# A nanobody against a RelE family toxin

The target is a type II toxin-antitoxin system RelE family toxin from Lentisphaera.

Target sequence: MSNYKIEFKKSALKEIEKINKTDAKKIMIRIGELASEPRPFNCIKLTNDDKYRVRVGDYRVLYEIIDELLVINVVKIKHRKEVYKQN

Starting nanobody, numbered sequentially along the chain: QVKLEESGGGLVQAGGSLRLSCAASERTASESVMAWFRQAPGAEREFVAVISASGDRTYYADSVKGRFTISRDNAKVTVYLQMNNLKREDTAVYFCAVLESRSSVTKAESYDYWGQGTQVTVSS

Modelled complex:
Amino acid sequence: MSNYKIEFKKSALKEIEKINKTDAKKIMIRIGELASEPRPFNCIKLTNDDKYRVRVGDYRVLYEIIDELLVINVVKIKHRKEVYKQN
Amino acid sequence: QVKLEESGGGLVQAGGSLRLSCAASERTASESVMAWFRQAPGAEREFVAVISASGDRTYYADSVKGRFTISRDNAKVTVYLQMNNLKREDTAVYFCAVLESRSSVTKAESYDYWGQGTQVTVSS
Repeated sequence: MSNYKIEFKKSALKEIEKINKTDAKKIMIRIGELASEPRPFNCIKLTNDDKYRVRVGDYRVLYEIIDELLVINVVKIKHRKEVYKQN
Repeated sequence: QVKLEESGGGLVQAGGSLRLSCAASERTASESVMAWFRQAPGAEREFVAVISASGDRTYYADSVKGRFTISRDNAKVTVYLQMNNLKREDTAVYFCAVLESRSSVTKAESYDYWGQGTQVTVSS
């Protein structure tokens, strides 16, 4: 039905490159599923910045949805524990 | 701090064509959604067209659909608006804009950087 194009910020591509192959594969599969369902049951809409977040194992994927363009823009991919290190 | 410079405006007869260009000062603009808006005398800025960062997806205002084509060349960090079959009601100052952090692509207030505009005047 919906066929969103998945796009990545360059910084998000660099983040995924640093992740081990097994987790990176799971993350990329889940991101790919957003093309047909951009707002899955388990996504979280973040307040006031028009962003969404999904969890893939120990990682969080932050993305934007631009419905007029049918585009999903992946902004950030972070390990859950990295949040604690940044304070 | 993206500076945008529009060019290609001018006077054209109804039914004619113009191509607008918008060059960005920073390569980071090639990672952003960009759009064209226009403003006729006494009116508010009006959405015209928007293009995804990759250039693969576009969206148009109903009033220009089928006549205008937005495109981009990310190597040149430039966005274009090809305007065909121009009508008198297309007369306006045309602005390009960059969207960095929001997803409301048809609302002018969502855009972070704006060019100075280029005048398009369509005579009958």

Every structure here is predicted, and every verdict on binding is computed from those structures rather than measured.

## CDR1 and CDR2 along the target's first strand

The first step changes E to D at position 31 in the binder's CDR1, where the glutamate rests against target K10. This is expected to enhance affinity, and the variant becomes the running best. D31 packs on target K9 and K10 and hydrogen-bonds to both through backbone atoms, while binder S30 gains a hydrogen bond to K10. The shorter acid probably lets the loop settle closer to these lysines.

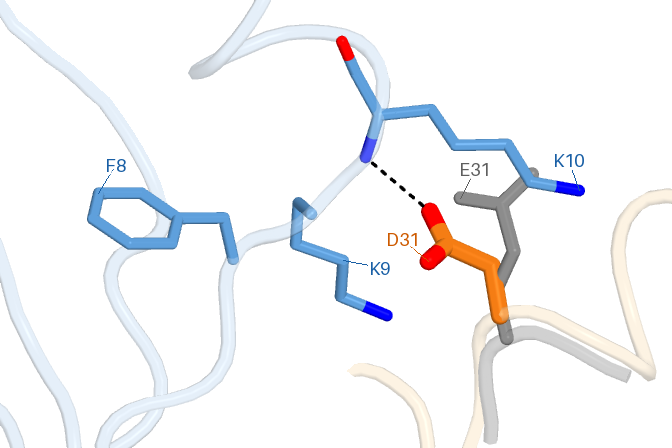
E to D at position 31 beside target F8, K9 and K10, with the old side chain gray, the new one orange and target residues blue. Here and below, any dashes link polar atoms that lie close in one sampled model; the text goes by what most predictions agree on, which may be fewer bonds.

Next come two changes together, I to Y at position 51 in CDR2 and E to K at position 100 in CDR3. The isoleucine only grazes target L69, and the glutamate brushes target K9 and E64. The variant is expected to be a much weaker binder and is dropped. Y51 still hardly reaches L69, and K100 holds no lasting contact. Tyrosine's bulk or the charge reversal could be responsible.

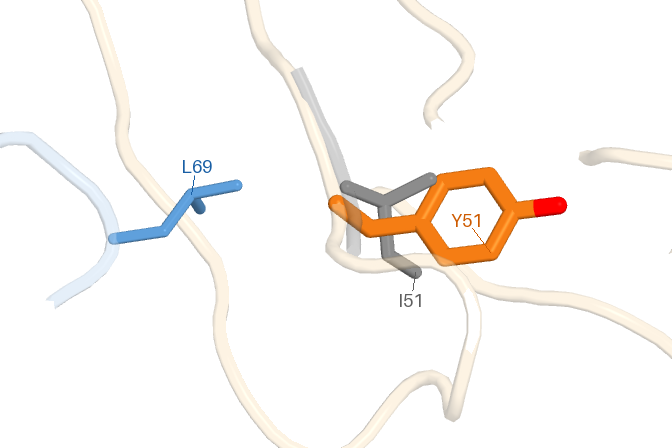
I to Y at position 51, near target L69.

In CDR2, D56 forms a salt bridge with target K5. Changing D to S at position 56 is expected to leave affinity about the same, so aspartate stays. The serine hydrogen-bonds to target K5 and E7, which may offset the lost charge pair.

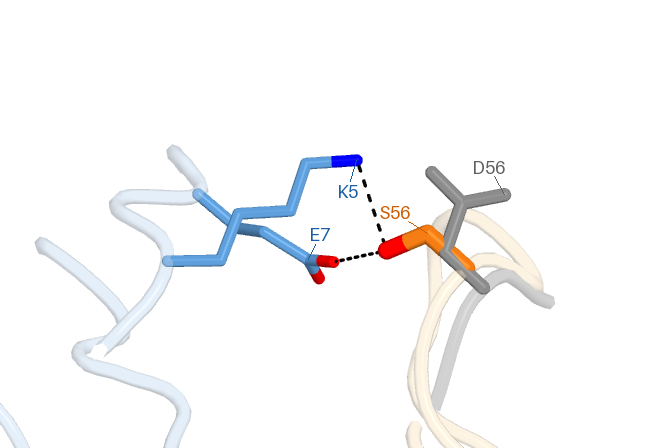
D to S at position 56, with target K5 and E7.

The following step changes S to T at position 52, a CDR2 site in faint contact with target E7, L69 and V71. It is computed to be strongly unfavorable. T52 packs on L69, but binder R57 loses its packing on V71 and binder D31 its backbone bond to K9. Even one added methyl group seems to disturb the neighboring contacts.

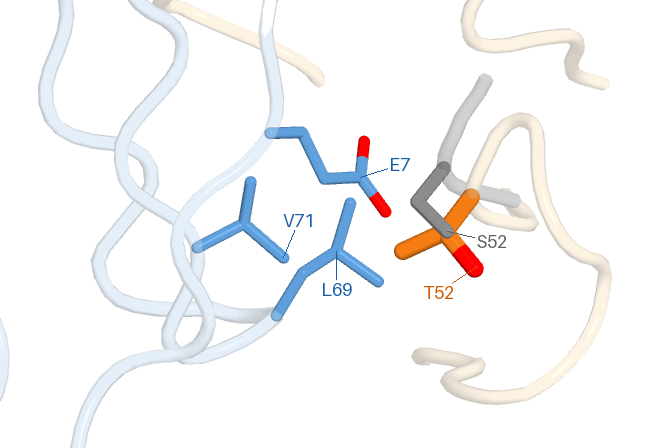
S to T at position 52, among target E7, L69 and V71.

Back in CDR1, S to A at position 30 removes the hydroxyl that bonds to target K10. Affinity is expected to hold steady, and the running best stands. Alanine makes no persistent contact, suggesting that the bond contributes little.

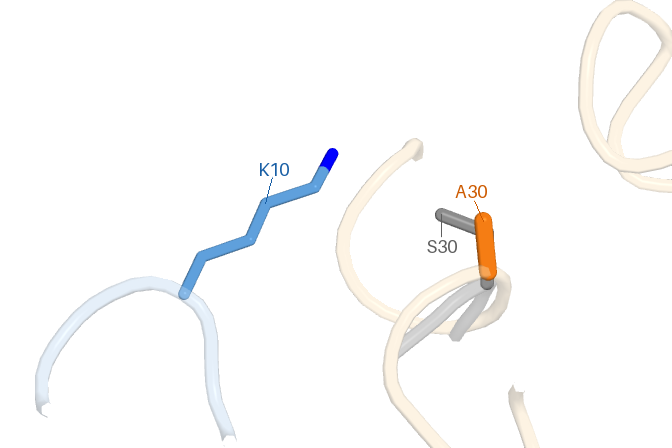
S to A at position 30, beside target K10.

## CDR3 and the surface around target D50 and E68

One step pairs S to Y at position 32 in CDR1 with S to T at position 103 in CDR3. Binder S32 skims target K9, while S103 lightly touches target D50, I65, I66 and E68. The pair is computed to be neutral and is not kept. Y32 remains marginal, whereas T103 hydrogen-bonds to D50 and packs on D50, E64 and I66. The loss of binder D31's backbone bond to K9 may cancel these gains.

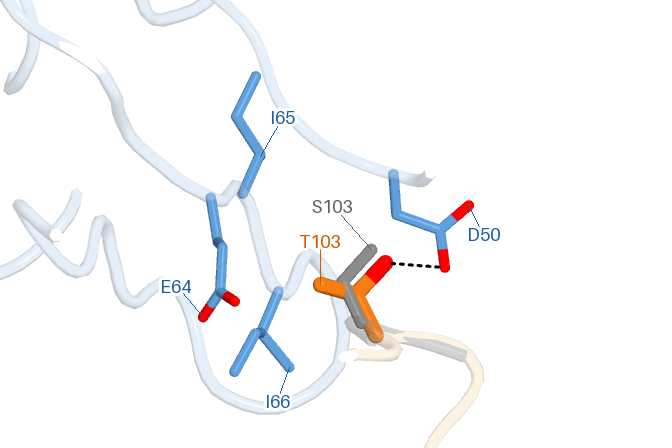
S to T at position 103, with target D50, E64, I65 and I66.

Y59 of the binder's CDR2 lies against target E68. With Y to M at position 59, the design is expected to bind about as well as the running best, which stays. Methionine also packs on E68, so the ring appears dispensable. Elsewhere, binder D31 gains a salt bridge to K10 and binder V105 loses contact with I66.

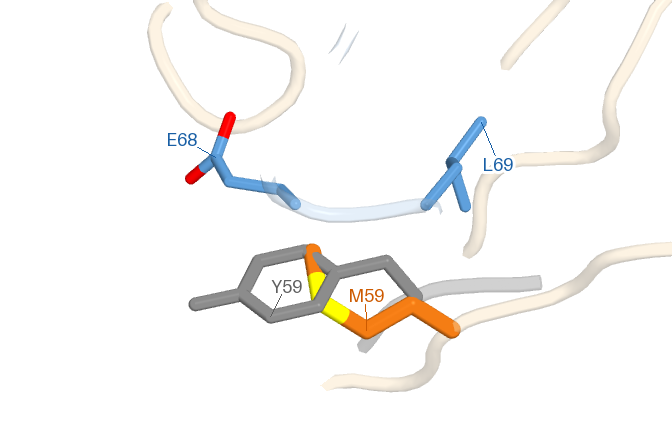
Y to M at position 59, near target E68 and L69.

In CDR3, the valine that packs on target I66 and E68 is replaced next, V to N at position 105. This change is expected to reduce affinity sharply. Asparagine loses I66 and scarcely meets E68. Its polar amide probably fits poorly where a hydrocarbon side chain sat.

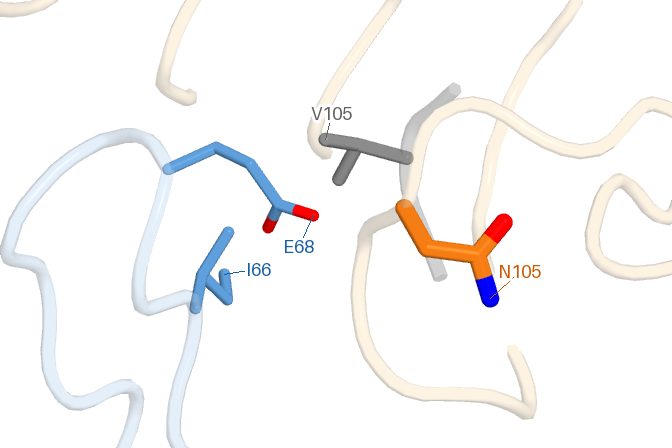
V to N at position 105, facing target I66 and E68.

Starting again from the valine against I66 and E68, the next step changes V to A at position 105. The result is expected to be a stronger binder and takes over as the running best. A105 gives up I66 but packs on E68 and adds a backbone hydrogen bond to it. Binder T106 now packs on E68 too, and binder S54 and E100 gain backbone bonds to target E7 and K51, respectively. A small nonpolar side chain seems to let the loop draw nearer.

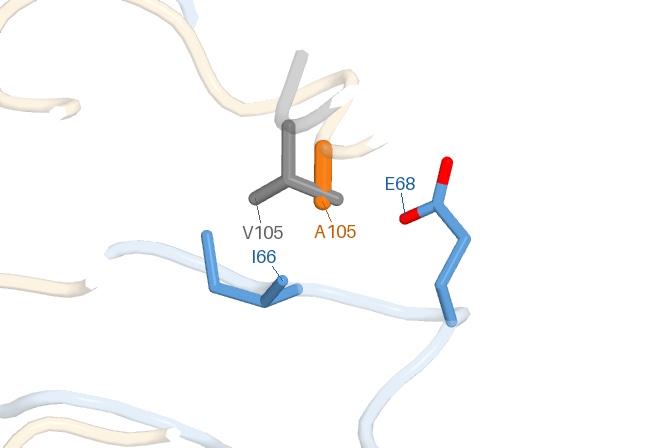
V to A at position 105, facing target I66 and E68.

## Charged and polar contacts of CDR2 and CDR3

D to N at position 56 removes the charge that pairs with target K5 while preserving the side chain's shape. No appreciable shift in affinity is expected, and the change is set aside. N56 still packs on K5, again suggesting that the salt bridge is optional.

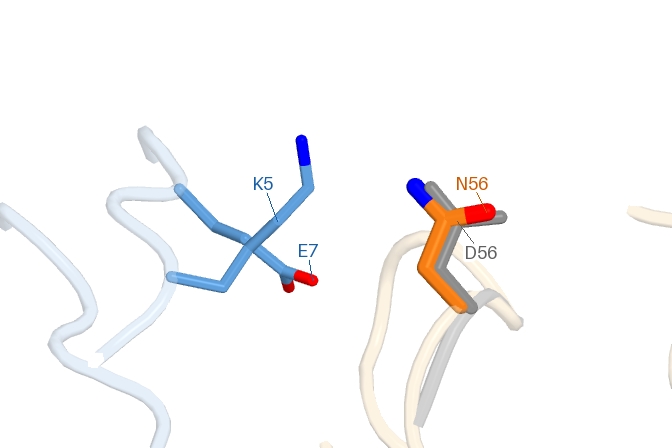
D to N at position 56, with target K5 and E7.

The tyrosine resting on target E68 then undergoes another change, Y to L at position 59. This is computed to be neutral, so tyrosine remains. Leucine keeps the contact, although binder T106 loses its own with E68. As with methionine, a sizable nonpolar surface appears sufficient.

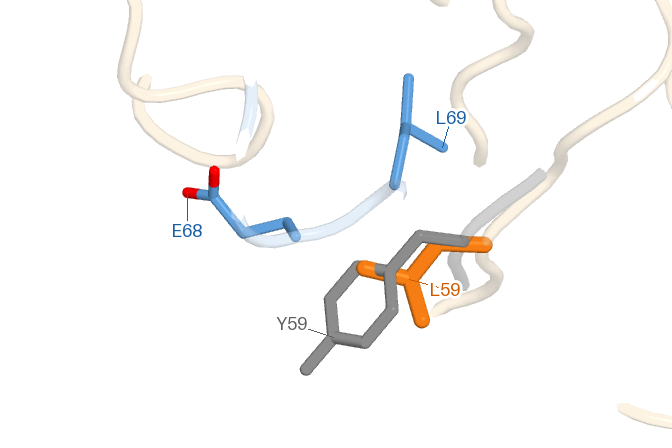
Y to L at position 59, near target E68 and L69.

In the running best, binder S103 makes a backbone hydrogen bond to target D50. Changing S to R at position 103 is expected to give a far weaker binder. The arginine forms a salt bridge with D50, but it also approaches the positive charge of target K45. Binder R102 loses its own salt bridge to D50, and binder E100 its bond to K51. The new charge pair apparently comes at the price of an existing one, with repulsion added.

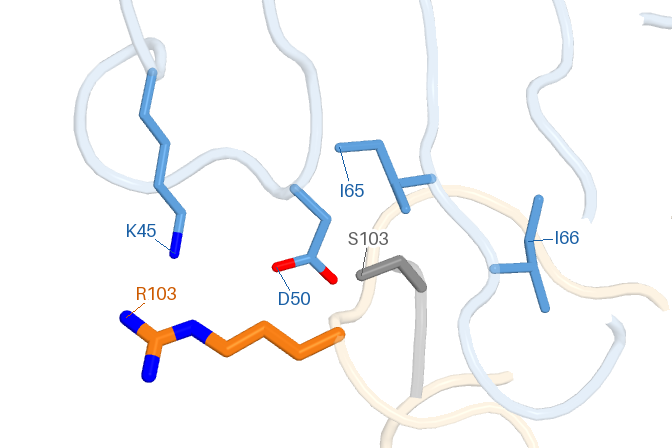
S to R at position 103, with target K45, D50, I65 and I66.

R57 in the binder's CDR2 packs on target L69 and V71 and hydrogen-bonds to the backbone of L69 and L70. R to K at position 57 is expected to make little difference to affinity and is not adopted. Lysine loses those bonds but packs on target K5, L69 and V71, so a long, basic side chain may be enough.

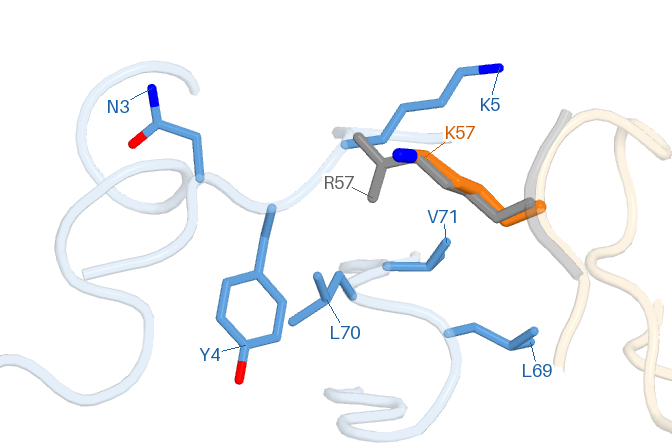
R to K at position 57, with target K5, L69, L70 and V71.

Returning to the serine whose backbone bonds to target D50, the next step makes S to G at position 103. It is computed to be unfavorable. That bond survives, yet the links from binder E100 to K51 and binder R102 to D50 disappear. Glycine may loosen a loop that serine, or threonine, holds in shape.

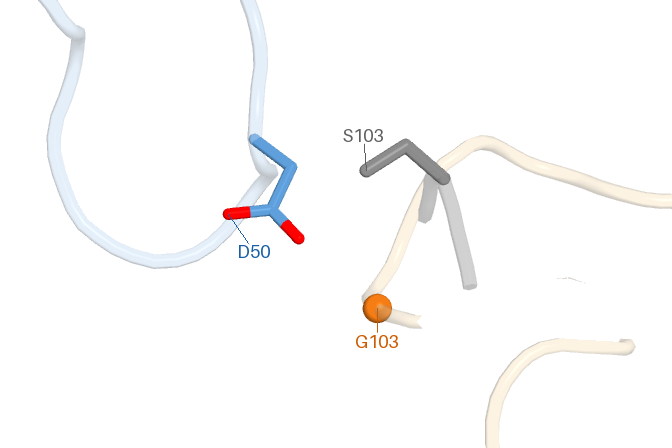
S to G at position 103 near target D50, with the old binder laid onto the new pose.

## Around target E7, K9 and L69

Two CDR2 changes arrive together, V to W at position 50 and S to F at position 52. The valine packs on target L69, and the serine now hydrogen-bonds to target E7. The pair is expected to reduce affinity greatly, though the prediction finds no reliable binding arrangement, so new contacts cannot be read. Crowding is plausible, given the result with threonine at 52, but neither ring can be blamed individually.

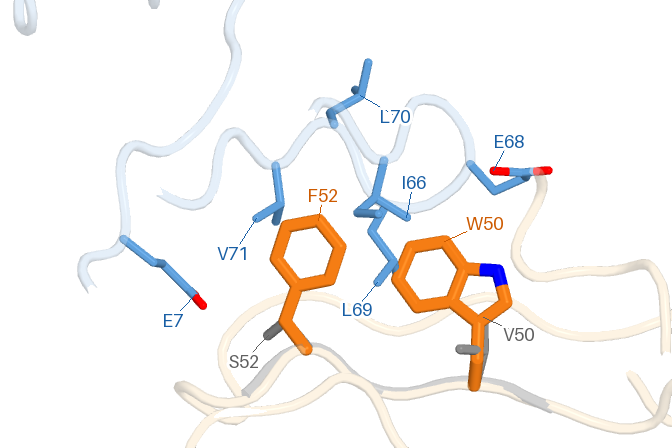
V to W at position 50 and S to F at position 52 near target E7, I66, L69 and V71, with the variant laid onto the earlier design's pose.

D to N at position 31 neutralizes the binder aspartate that lies against target K9 and K10. The variant is expected to be a weaker binder. N31 retains the backbone bond to K9 but loses its packing on both lysines and its bond to K10. Taken with the glutamate comparison, this suggests that both short length and negative charge matter.

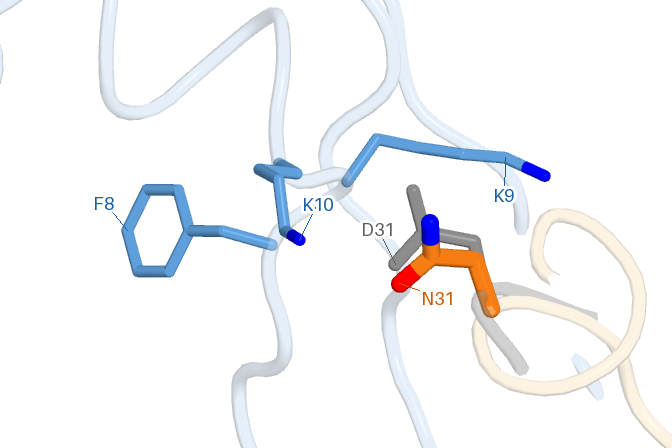
D to N at position 31, beside target F8, K9 and K10.

Another CDR2 step combines A to I at position 53 with D to Q at position 56. The alanine has only slight contact with target E7, and the aspartate is paired with target K5. Together the changes are computed to be favorable, and both enter the running best. I53 makes a backbone hydrogen bond to E7 and packs on target K9 and N73, while Q56 hydrogen-bonds to K5 and packs on it. The added packing at 53 is a plausible cause, since other replacements at 56 are neutral, but neither change is tested alone.

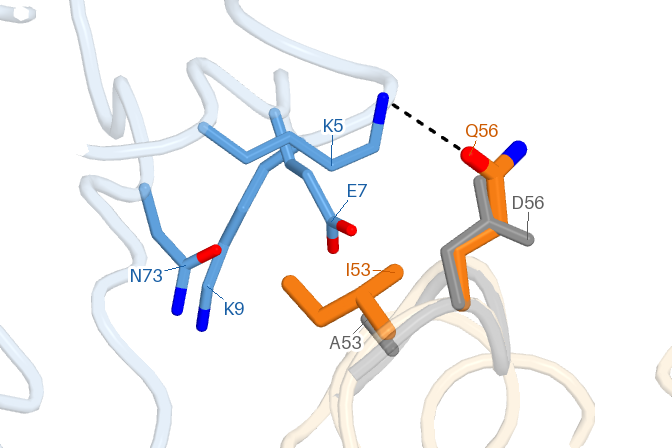
A to I at position 53 and D to Q at position 56, with target K5, E7, K9 and N73.

## The target's D49 loop and the L69 patch

Binder S101 in CDR3 lies at the fringe of target D49, D50 and K51. After S to T at position 101, expected affinity is essentially unchanged, and serine is retained. Threonine packs on D49 and makes a backbone hydrogen bond to K51; why this brings no gain is unclear.

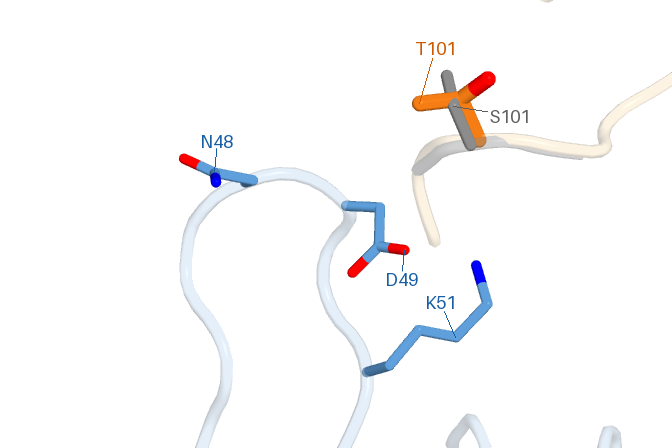
S to T at position 101, with target N48, D49 and K51.

V to F at position 33 in CDR1 is then combined with R to E at position 57 in CDR2. Both original residues pack on target L69, and the arginine also contacts target K5, V71 and the backbone of L69 and L70. The combination is expected to reduce affinity and is dropped. F33 spreads over target I66, L69, V71 and N73, but E57 keeps only K5 and V71, and binder I53 loses its packing on K9 and N73. The ring may displace CDR2, or the acid may be a poor substitute for a basic residue.

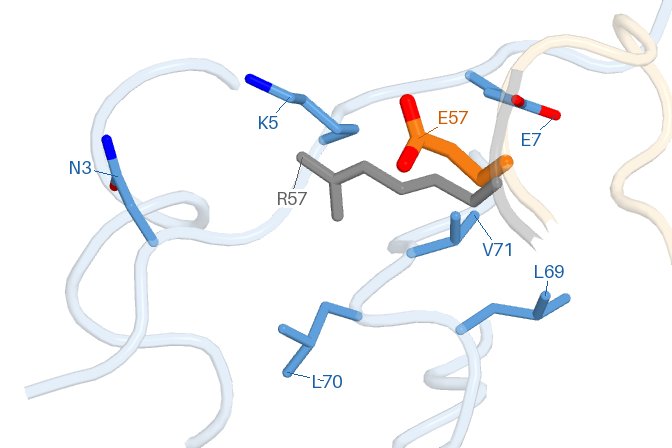
R to E at position 57, with target K5, E7, L69, L70 and V71.

## What the target asks of a binder

The best design carries D31, I53, Q56 and A105. It is expected to be a much stronger binder than the starting nanobody, and its interface is predicted with confidence.

Final sequence: QVKLEESGGGLVQAGGSLRLSCAASERTASDSVMAWFRQAPGAEREFVAVISISGQRTYYADSVKGRFTISRDNAKVTVYLQMNNLKREDTAVYFCAVLESRSSATKAESYDYWGQGTQVTVSS

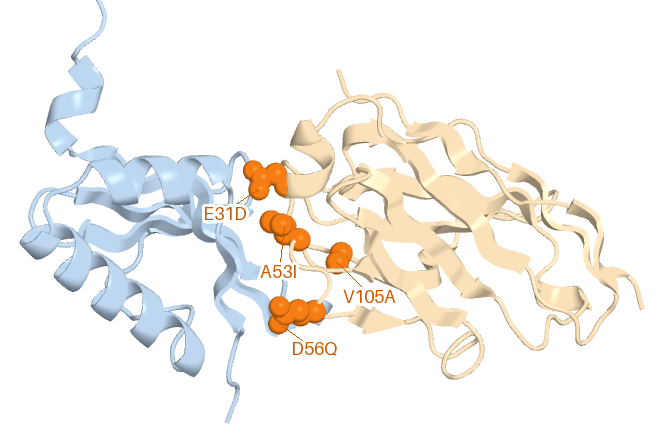
The final complex, with the target pale blue, the binder pale orange and side chains that differ from the start as orange spheres.

Along the target's K5 to K10 stretch, the predictions favor a short acid at binder position 31, a small serine at 52, and I53 together with Q56. Position 56 needs no charge. Binder V33, V50 and a long, basic residue at 57 cover target L69, while tyrosine, methionine or leucine at 59 can rest on target E68.

In CDR3, the predictions favor alanine at 105 against target E68, and a small hydroxyl-bearing residue at 103, with binder R102 paired to target D50 and binder E100 bonded to target K51.

They disfavor extra bulk at 52, asparagine at 31 or 105, and arginine or glycine at 103. The combinations Y51 with K100, W50 with F52, and F33 with E57 are also best avoided, though their individual effects are unresolved. Throughout, a new contact is best weighed against the neighboring ones it displaces.